# A nanobody against *Caulobacter* 3-dehydroquinate dehydratase

The target is 3-dehydroquinate dehydratase from *Caulobacter* sp., an enzyme of the shikimate pathway.

Target sequence: MVKPIHVLSGPNLNLLGTREPEIYGKDTLDDVRARCKARAAVRGLSVVFRQSNHEGALIDWVQEARTEACALVINPAGYGHTSIALLDALKTLNIPVIECHLSNPAAREDFRRHTYVSLAATGIVSGFGAASYELAIEAAAGLVGAN

The binder is a 126-residue nanobody, numbered sequentially rather than by an antibody scheme.

Starting design: QVQLQESGGGLVQAGGSLRLSCAASGSISGEDFMGWYRQAPGKEREFVAGIINDVYIYYADSVKGRFTISRDNAKNTVYLQMNSLKPEDTAVYYCAVLKLIGVSPEGEEERSEFYWGQGTQVTVSS

Predicted complex (target, then binder):
């Protein structure tokens, strides 16, 4: 049995769909979850989908992924710019790590261009709204050899 | 726990049509992904069609325009209407559900797992 893709969403993403829709789109986190589940299922993979505003929870879930996931998709939100602890957890992984963002950080404020998480990521998908997650799922599935 | 029962397979001439059905026992919601996969002799199982929330519908390129997936949530049943069948569509067709099996008390975690049917043979003769 193939292990699931783990999909982690960082702080404030539980408010998706109401917060700055001109930047992040109108999809809710529930919409993102459904799209991730379906995209992975097309590739014959299941998903563990998690969101937290708590840095420690995200770190614990990254540690779990070390043994329980075939790949990790992570939208670290604000912690991507600030959390060396999250970066260090990600560096322990031996599975593909796809970093994703709803918006394009390179087109926004200077402080958003510096992401620690990118130092541990296998690849990055950003700027496509909810589709960034779907594209990240496709990338992860391709790297693990799923059909 | 989910059990799946496929029906509707059989032998059909090229150009013909079949309708597959898959009834699920147990608790299924519209937020569970339901789909069809197929496996021809000597090949790996491949995705055919899938549906979630009655909104997101997916088809493999090889069947797009010829096959239509639909579901009846009241009957916990997913259907695959297969038109313009070709010999290369010959395979065992499997129904699958990717069902939500866990949500943390805080609502922060959602887990899903596959459940598979036994399969139904579709044979398309030339």
């Amino acid at each position: 049995m193939v292990k699931p893709i783990h999909v982690l969403s960082g702080p404030n993403l539980n408010l998706l769909g109401t917060r700055e829709p001109e930047i992040y789109g109108k999809d809710t986190l529930d919409d993102v979850r459904a799209r991730c589940k379906a995209r992975a299922a097309v590739r014959g993979l299941s998903v563990v989908f998690r969101q937290s505003n708590h840095e420690g929870a995200l770190i614990d879930w990254v540690q779990e992924a070390r043994t329980e996931a075939c790949a990790l998709v992570i939208n670290p939100a604000g912690y991507g710019h600030t959390s060396i602890a999250l970066l260090d957890a990600l560096k322990t992984l031996n599975i593909p790590v796809i970093e994703c963002h709803l918006s394009n950080p390179a087109a926004r404020e200077d402080f958003r261009r510096h992401t620690y998480v990118s130092l541990a990521a296998t690849g990055i998908v950003s700027g496509f709204g909810a589709a960034s997650y779907e594209l990240a799922i496709e990338a992860a599935a391709g790297l693990v050899g799923a059909n | 726990q989910v059990q799946l029962q496929e029906s509707g397979g059989g032998l059909v001439q090229a150009g013909g049509s079949l309708r597959l059905s898959c009834a699920a026992s147990g608790s299924i919601s519209g937020e569970d992904f339901m789909g069809w996969y197929r496996q021809a002799p000597g090949k790996e199982r491949e995705f055919v069609a899938g549906i979630i929330n009655d909104v997101y519908i997916y088809y493999a390129d090889s069947v797009k325009g010829r096959f239509t997936i639909s579901r009846d949530n009241a009957k916990n049943t997913v259907y695959l209407q297969m038109n313009s069948l070709k010999p290369e569509d010959t395979a065992v067709y499997y129904c699958a559900v990717l069902k939500l099996i866990g949500v943390s008390p805080e609502g922060e975690e959602e887990r899903s797992e596959f459940y598979w049917g036994q399969g139904t043979q579709v044979t398309v003769s030339s």

The site combines a helix with a neighbouring strand. Along the target's helix, small hydrophobic Ala34, Ala38, Ala41 and Val42 lie among basic Arg33, Arg35, Lys37 and Arg39. A loop from Gly44 to Ser46 leads into the strand, Val47 to Gln51. The nanobody covers the helix with CDR1, CDR2 and part of its framework, and pairs CDR3 with the strand.

All structures and outcomes here are model predictions, not experimental findings. Each mutant carries two swaps in the binder and is compared with the incumbent, the best design up to that point.

## Leucine in place of Ile52, methionine in place of Glu110

Predicted binding is improved, and this mutant becomes the incumbent. In CDR2, Leu52 keeps isoleucine's contact with the target's Ala34 and exchanges Lys37 for Ala38. In CDR3, Met110 gives up a salt bridge to the target's Arg33 but still lies against it and keeps the backbone hydrogen bond to Phe49. Hydrophobic contact with the arginine's long stem may serve as well as charge pairing, although either swap could account for the gain.

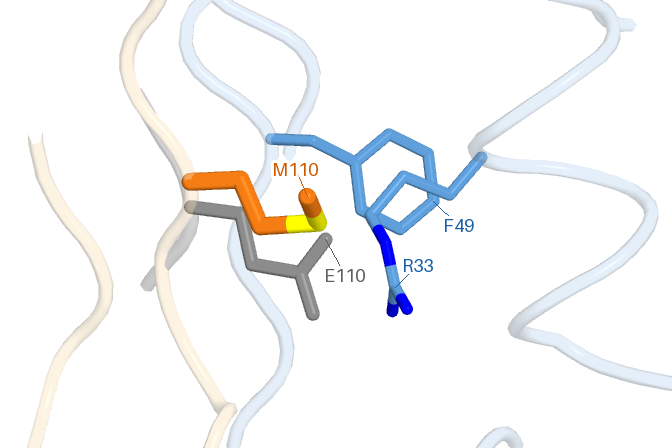
Methionine in place of Glu110 near Arg33 and Phe49, with the old side chain gray, the new one orange and target residues blue. Only one of the repeated predictions is pictured each time, with dashes for its possible hydrogen bonds; only those that persist from model to model count as bonds in the text.

## Aspartate in place of Glu31, threonine in place of Ser112

This mutant scores above the incumbent and replaces it. Asp31 in CDR1 preserves a backbone hydrogen bond to the target's Lys37. In CDR3, Thr112 trades serine's hydrogen bond to Lys37 for packing against the target's Val47 and hydrogen bonds to its backbone. Threonine favors extended strands, so it plausibly lengthens the pairing between the proteins. The binder's Leu52 also gains contact with Lys37, and Met110 with Phe49.

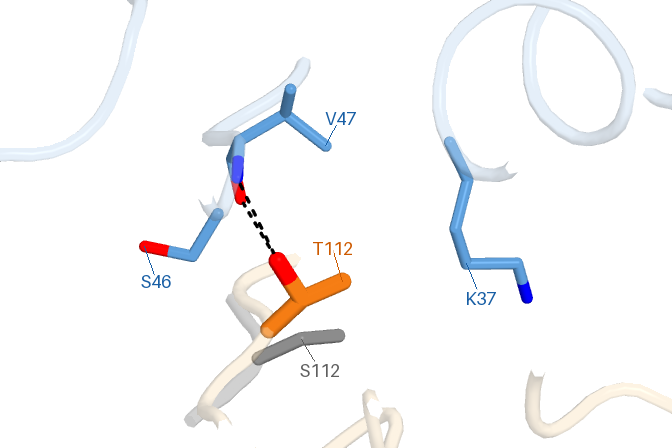
Threonine in place of Ser112, with the target's Lys37, Ser46 and Val47.

## Tryptophan in place of Glu109, tyrosine in place of Met110

The result is a poorer predicted binder. In CDR3, Trp109 still rests on the target's Arg50 but cannot form glutamate's salt bridge. Tyr110 keeps the Arg33 contact and the backbone bond to Phe49, yet loses methionine's packing against Phe49. Either loss could matter.

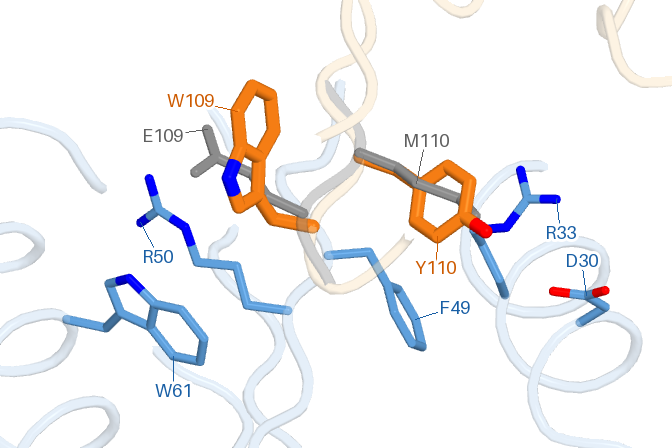
Trp109 and Tyr110, with the target's Arg33, Phe49, Arg50 and Trp61.

## Tyrosine in place of Asp31, tryptophan in place of Phe114

Predicted binding is sharply reduced, and the nanobody shifts on the target. Tyr31 loses the bond to Lys37 and settles against the target's Asp30, Asp31 and Ala34. Phe114 in CDR3 lies against the target's Ala41, Gly44, Leu45 and Ser46, whereas tryptophan reaches only Ala41. The larger ring may fit poorly where the helix ends. In the shifted pose, the binder's Leu98 also leaves Ala41, while CDR2 gains contacts with Arg35.

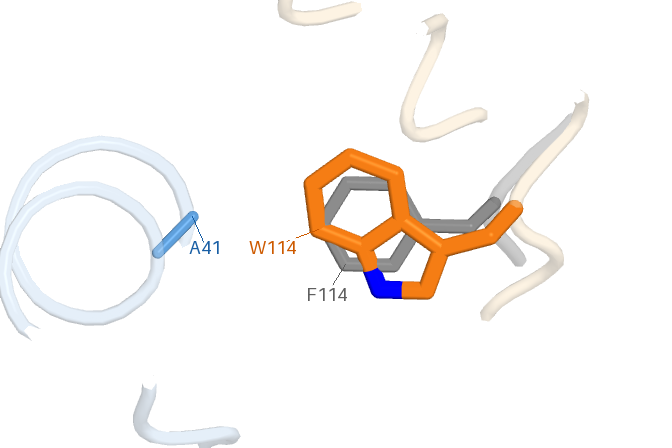
Tryptophan in place of Phe114 beside the target's Ala41, with the two binders superposed.

## Valine in place of Asp31, tyrosine in place of Phe114

This mutant scores far below the incumbent, and the model cannot place it reliably. Valine removes a negative charge near the target's Lys37, while tyrosine adds a hydroxyl to the ring that lies by Ala41 and Leu45. That hydroxyl may be hard to accommodate, but the two effects cannot be separated.

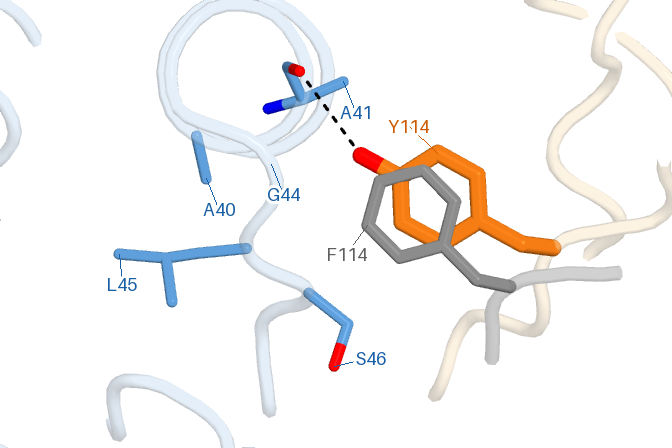
Tyrosine in place of Phe114, with the target's Ala41, Gly44, Leu45 and Ser46.

## Leucine in place of Glu108, lysine in place of Arg111

Predicted binding is essentially unchanged, so the incumbent stays. In CDR3, Leu108 loses contact with the target's Trp61 but keeps the bond to Gln51, which needs only backbone atoms. Lys111 still lies on the target's Val48, near the like charge of Arg50, and lacks arginine's salt bridge to Glu64. Both lost contacts appear dispensable.

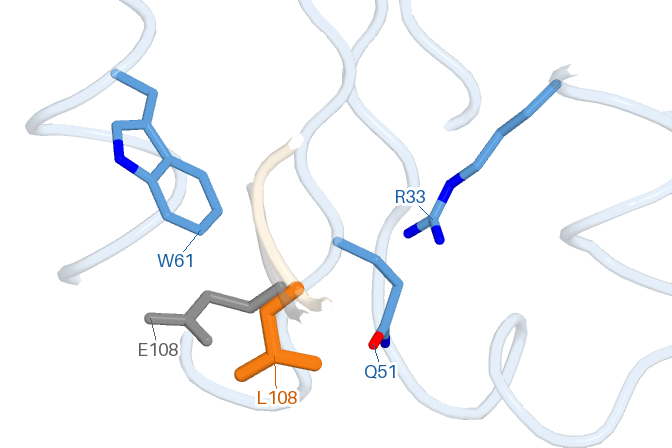
Leucine in place of Glu108, with the target's Arg33, Gln51 and Trp61.

## Glutamate in place of Leu98, serine in place of Arg111

These swaps are expected to hurt badly, and no dependable pose emerges. In the incumbent, Leu98 of CDR3 sits against the target's Lys37, Ala41 and Ser46, where a carboxylate might pay heavily for shedding water. Serine also removes most of the side chain that covers Val48.

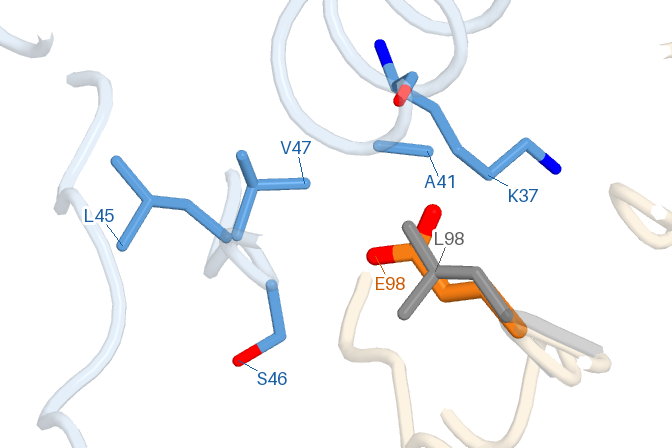
Glutamate in place of Leu98, superposed on the incumbent's pose near the target's Lys37, Ala41 and Ser46.

## Serine in place of Tyr58, arginine in place of Phe114

This is a much poorer predicted binder, with no trustworthy placement. Serine strips CDR2 of a ring that covers the target's Ala38 and Val42. Arginine puts a charge where phenylalanine meets Ala41 and Leu45. Both plausibly cost hydrophobic contact.

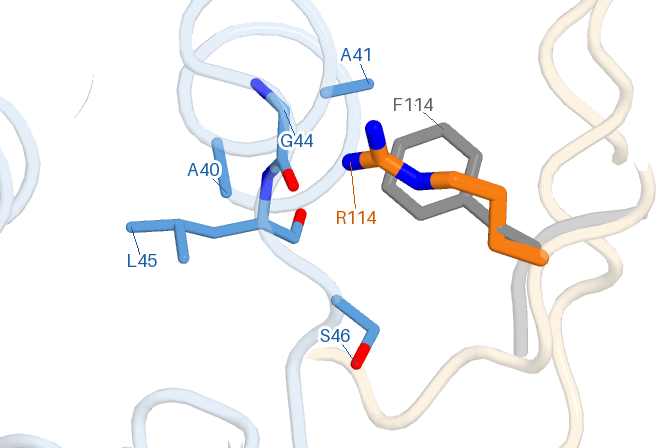
Arginine in place of Phe114, superposed on the incumbent's pose near the target's Ala41, Gly44 and Leu45.

## Isoleucine in place of Leu52, serine in place of Met110

The mutant falls far below the incumbent. The restored Ile52 touches the target's Ala38 instead of Ala34 and Lys37. Ser110 keeps the backbone bond to Phe49 but no longer packs against either Phe49 or Arg33. Backbone pairing may therefore need a long side chain to support it here, though the isoleucine could share the cost.

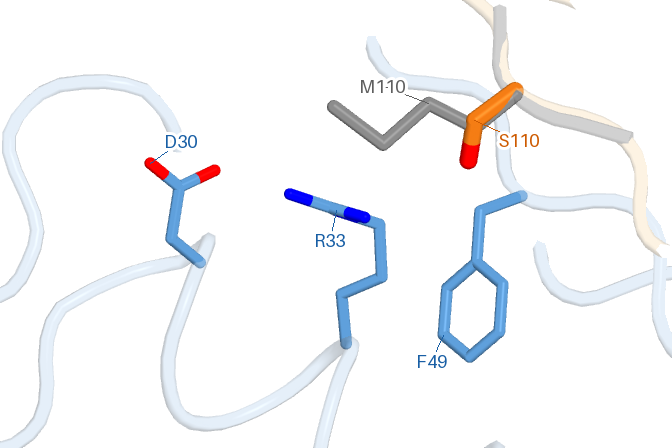
Serine in place of Met110, with the target's Asp30, Arg33 and Phe49.

## Methionine in place of Phe33, serine in place of Arg111

Predicted binding drops steeply. Met33 in CDR1 meets the target's Ala38 and Ala41 as phenylalanine does, but the binder's Leu98 loses Ala41, while Tyr56 gains Ala34. Ser111 still touches Val48 and lacks the Glu64 salt bridge. The tolerated lysine mutant lacks that bridge too, so a likelier cause is the shorter side chain or the loss of the rigid ring at 33.

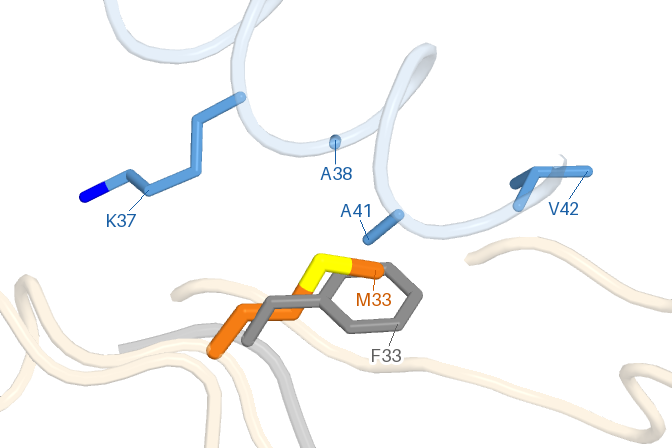
Methionine in place of Phe33, with the target's Lys37, Ala38, Ala41 and Val42.

## Glutamine in place of Glu109, valine in place of Phe114

The pair is expected to hurt severely and leaves the pose unresolved. Glutamine keeps glutamate's shape but lacks the charge that pairs with the target's Arg50. Valine is probably too short to span Ala41 through Ser46.

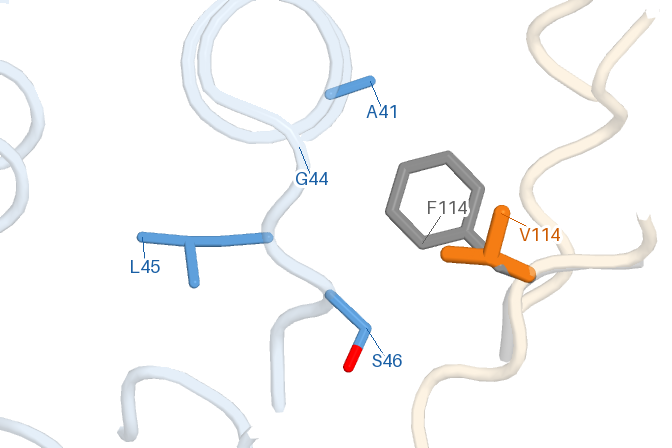
Valine in place of Phe114, superposed on the incumbent's pose near the target's Ala41, Gly44, Leu45 and Ser46.

## Arginine in place of Val55, serine in place of Leu100

This mutant is a better predicted binder, and both swaps are carried forward. Position 55 in CDR2 makes no lasting target contact before or after. Leu100 in CDR3 makes none either, but serine hydrogen-bonds to the target's Lys37, and the binder's Met110 now packs against that lysine too. A small hydroxyl suits the lysine's charged tip and is the more visible explanation, though Arg55 may contribute indirectly.

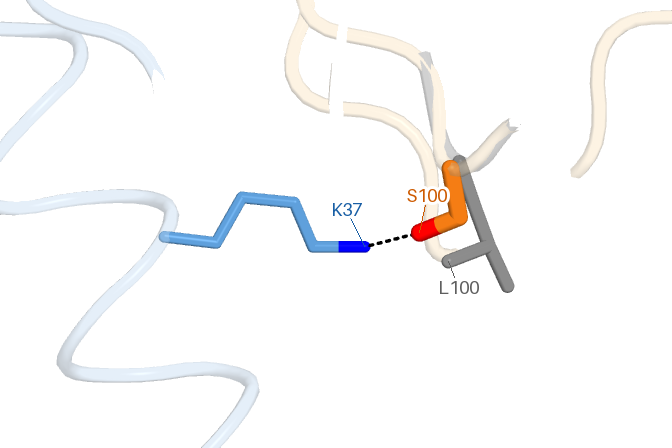
Serine in place of Leu100 beside the target's Lys37.

## Glutamate in place of Asp31, arginine in place of Phe33

Predicted binding is greatly reduced, and no convincing complex forms. Glu31 bonds to the target's Lys37 in earlier designs, so suspicion falls mainly on the arginine. It brings a positive charge to the hydrophobic Ala38 and Ala41 of an already basic helix.

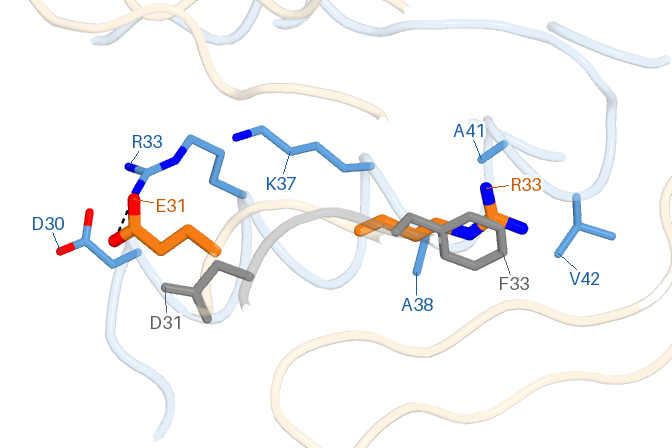
The binder's Glu31 and Arg33, with the target's Lys37, Ala38, Ala41 and Val42.

## Phenylalanine in place of Leu52, tyrosine in place of Thr112

The mutant scores well below the incumbent, by a wide margin. Phe52 adds the target's Lys37 to its Ala34 contact. Tyr112 stays paired with Val47 and reaches Arg33 and Lys37, even hydrogen-bonding to Arg33, but loses threonine's additional bond to the Val47 backbone. The binder's Ser100 and Gly107 lose their bonds to Lys37 and Arg33 respectively, and framework Glu44 stops packing against the target's Asn147. The new rings seem to displace useful contacts.

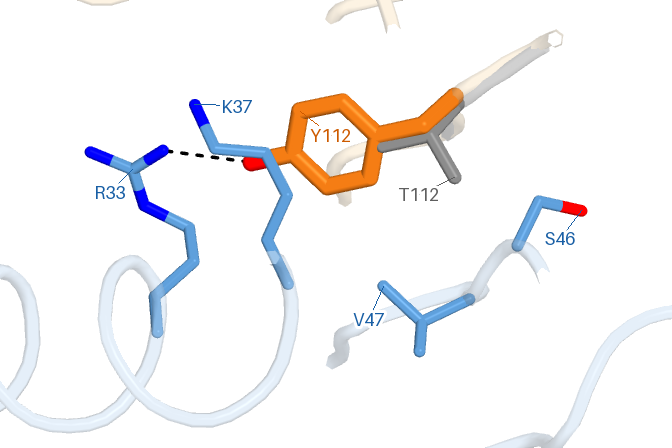
Tyrosine in place of Thr112, with the target's Arg33, Lys37, Ser46 and Val47.

## Phenylalanine in place of Thr112, isoleucine in place of Phe114

Predicted binding suffers heavily. Like tyrosine, Phe112 reaches the target's Arg33 and Lys37 and forfeits a bond to Val47. The binder's Gly107 again loses Arg33, and Met110 loses Lys37. Ile114 holds no consistent target contact, suggesting that hydrophobicity without the ring's shape is insufficient.

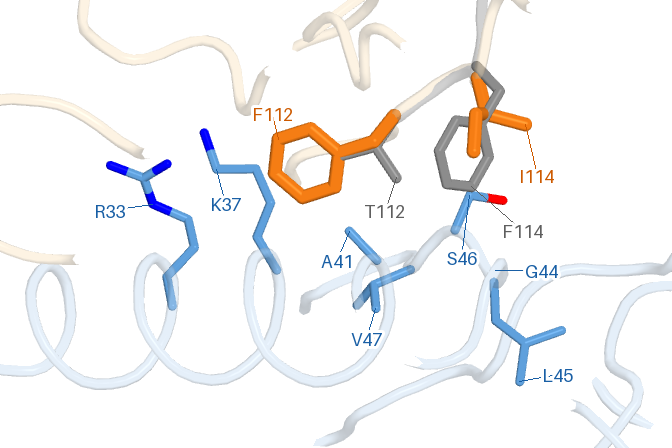
Phe112 and Ile114, with the target's Arg33, Lys37, Ala41 and Val47.

## Tryptophan in place of Tyr58, methionine in place of Glu109

This mutant scores below the incumbent. Trp58 covers the target's Ala38 and Val42 just as tyrosine does. Met109 leaves Arg50 for Trp61, while the binder's Thr112 gains contact with Lys37. The missing salt bridge is the likeliest cost, consistent with the other swaps at 109.

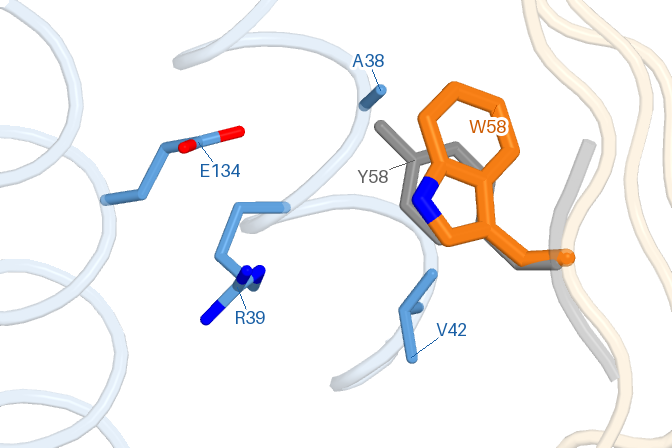
Tryptophan in place of Tyr58, with the target's Ala38, Arg39, Val42 and Glu134.

## Phenylalanine in place of Tyr56, glutamate in place of Tyr58

The mutant scores about level with the incumbent, which is retained. In CDR2, the ring at 56 moves from the target's Ala34 and Arg35 to Ala38 and Val42, the patch Tyr58 vacates. Glu58 still touches Val42 and forms a salt bridge with Arg39, while the binder's Met110 loses Lys37. The gains and losses appear to cancel.

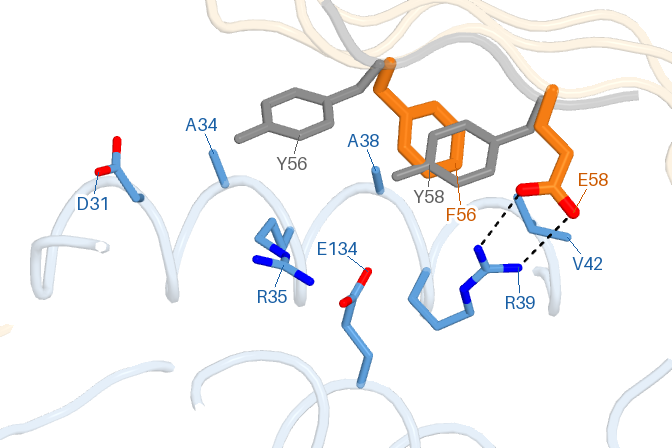
Phe56 and Glu58, with the target's Ala34, Arg35, Ala38, Arg39 and Val42.

## The final design

The best design is the mutant that introduces Arg55 and Ser100, and it inherits Asp31, Leu52, Met110 and Thr112. It scores far above the starting nanobody, and its interface is predicted with confidence.

Final design: QVQLQESGGGLVQAGGSLRLSCAASGSISGDDFMGWYRQAPGKEREFVAGILNDRYIYYADSVKGRFTISRDNAKNTVYLQMNSLKPEDTAVYYCAVLKSIGVSPEGEEMRTEFYWGQGTQVTVSS

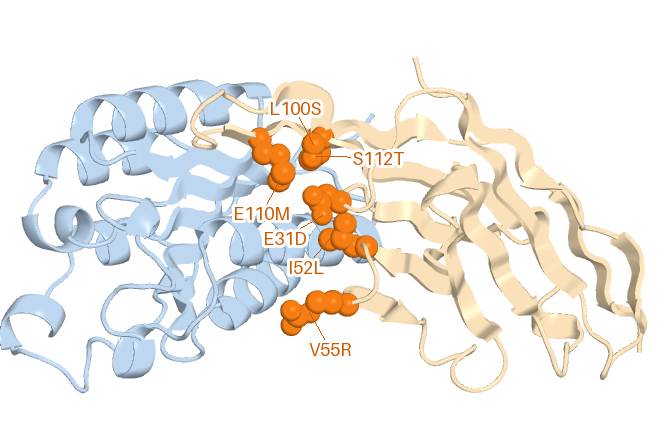
The final complex, with the target pale blue, the binder pale orange and side chains that differ from the start as orange spheres.

## What the target wants

Because swaps come in pairs, preferences at single positions remain inferences. On the helix, the predictions favor hydrophobic cover from the binder's Phe33, Phe47, Leu52 and Leu98, with a CDR2 ring over the target's Ala38 and Val42. Framework Tyr37 adds a hydrogen bond to the Ala41 backbone. At the end of the helix they favor phenylalanine at 114, since every mutant that replaces it scores far lower.

Along the strand, they favor CDR3 backbone pairing at 108, 110 and 112 with the target's Gln51, Phe49 and Val47. The preferred side chains are glutamate at 109 for Arg50, flexible methionine at 110, long arginine or lysine at 111 over Val48, and compact threonine at 112. The target's Lys37 is well served by Ser100 and the backbone of Asp31.

The predictions tolerate leucine at 108, and glutamate at 58 alongside Phe56. They disfavor charges at 33, 98 and 114, aromatic rings at 110 and 112, serine at 110 and 111, and loss of the acid at 109.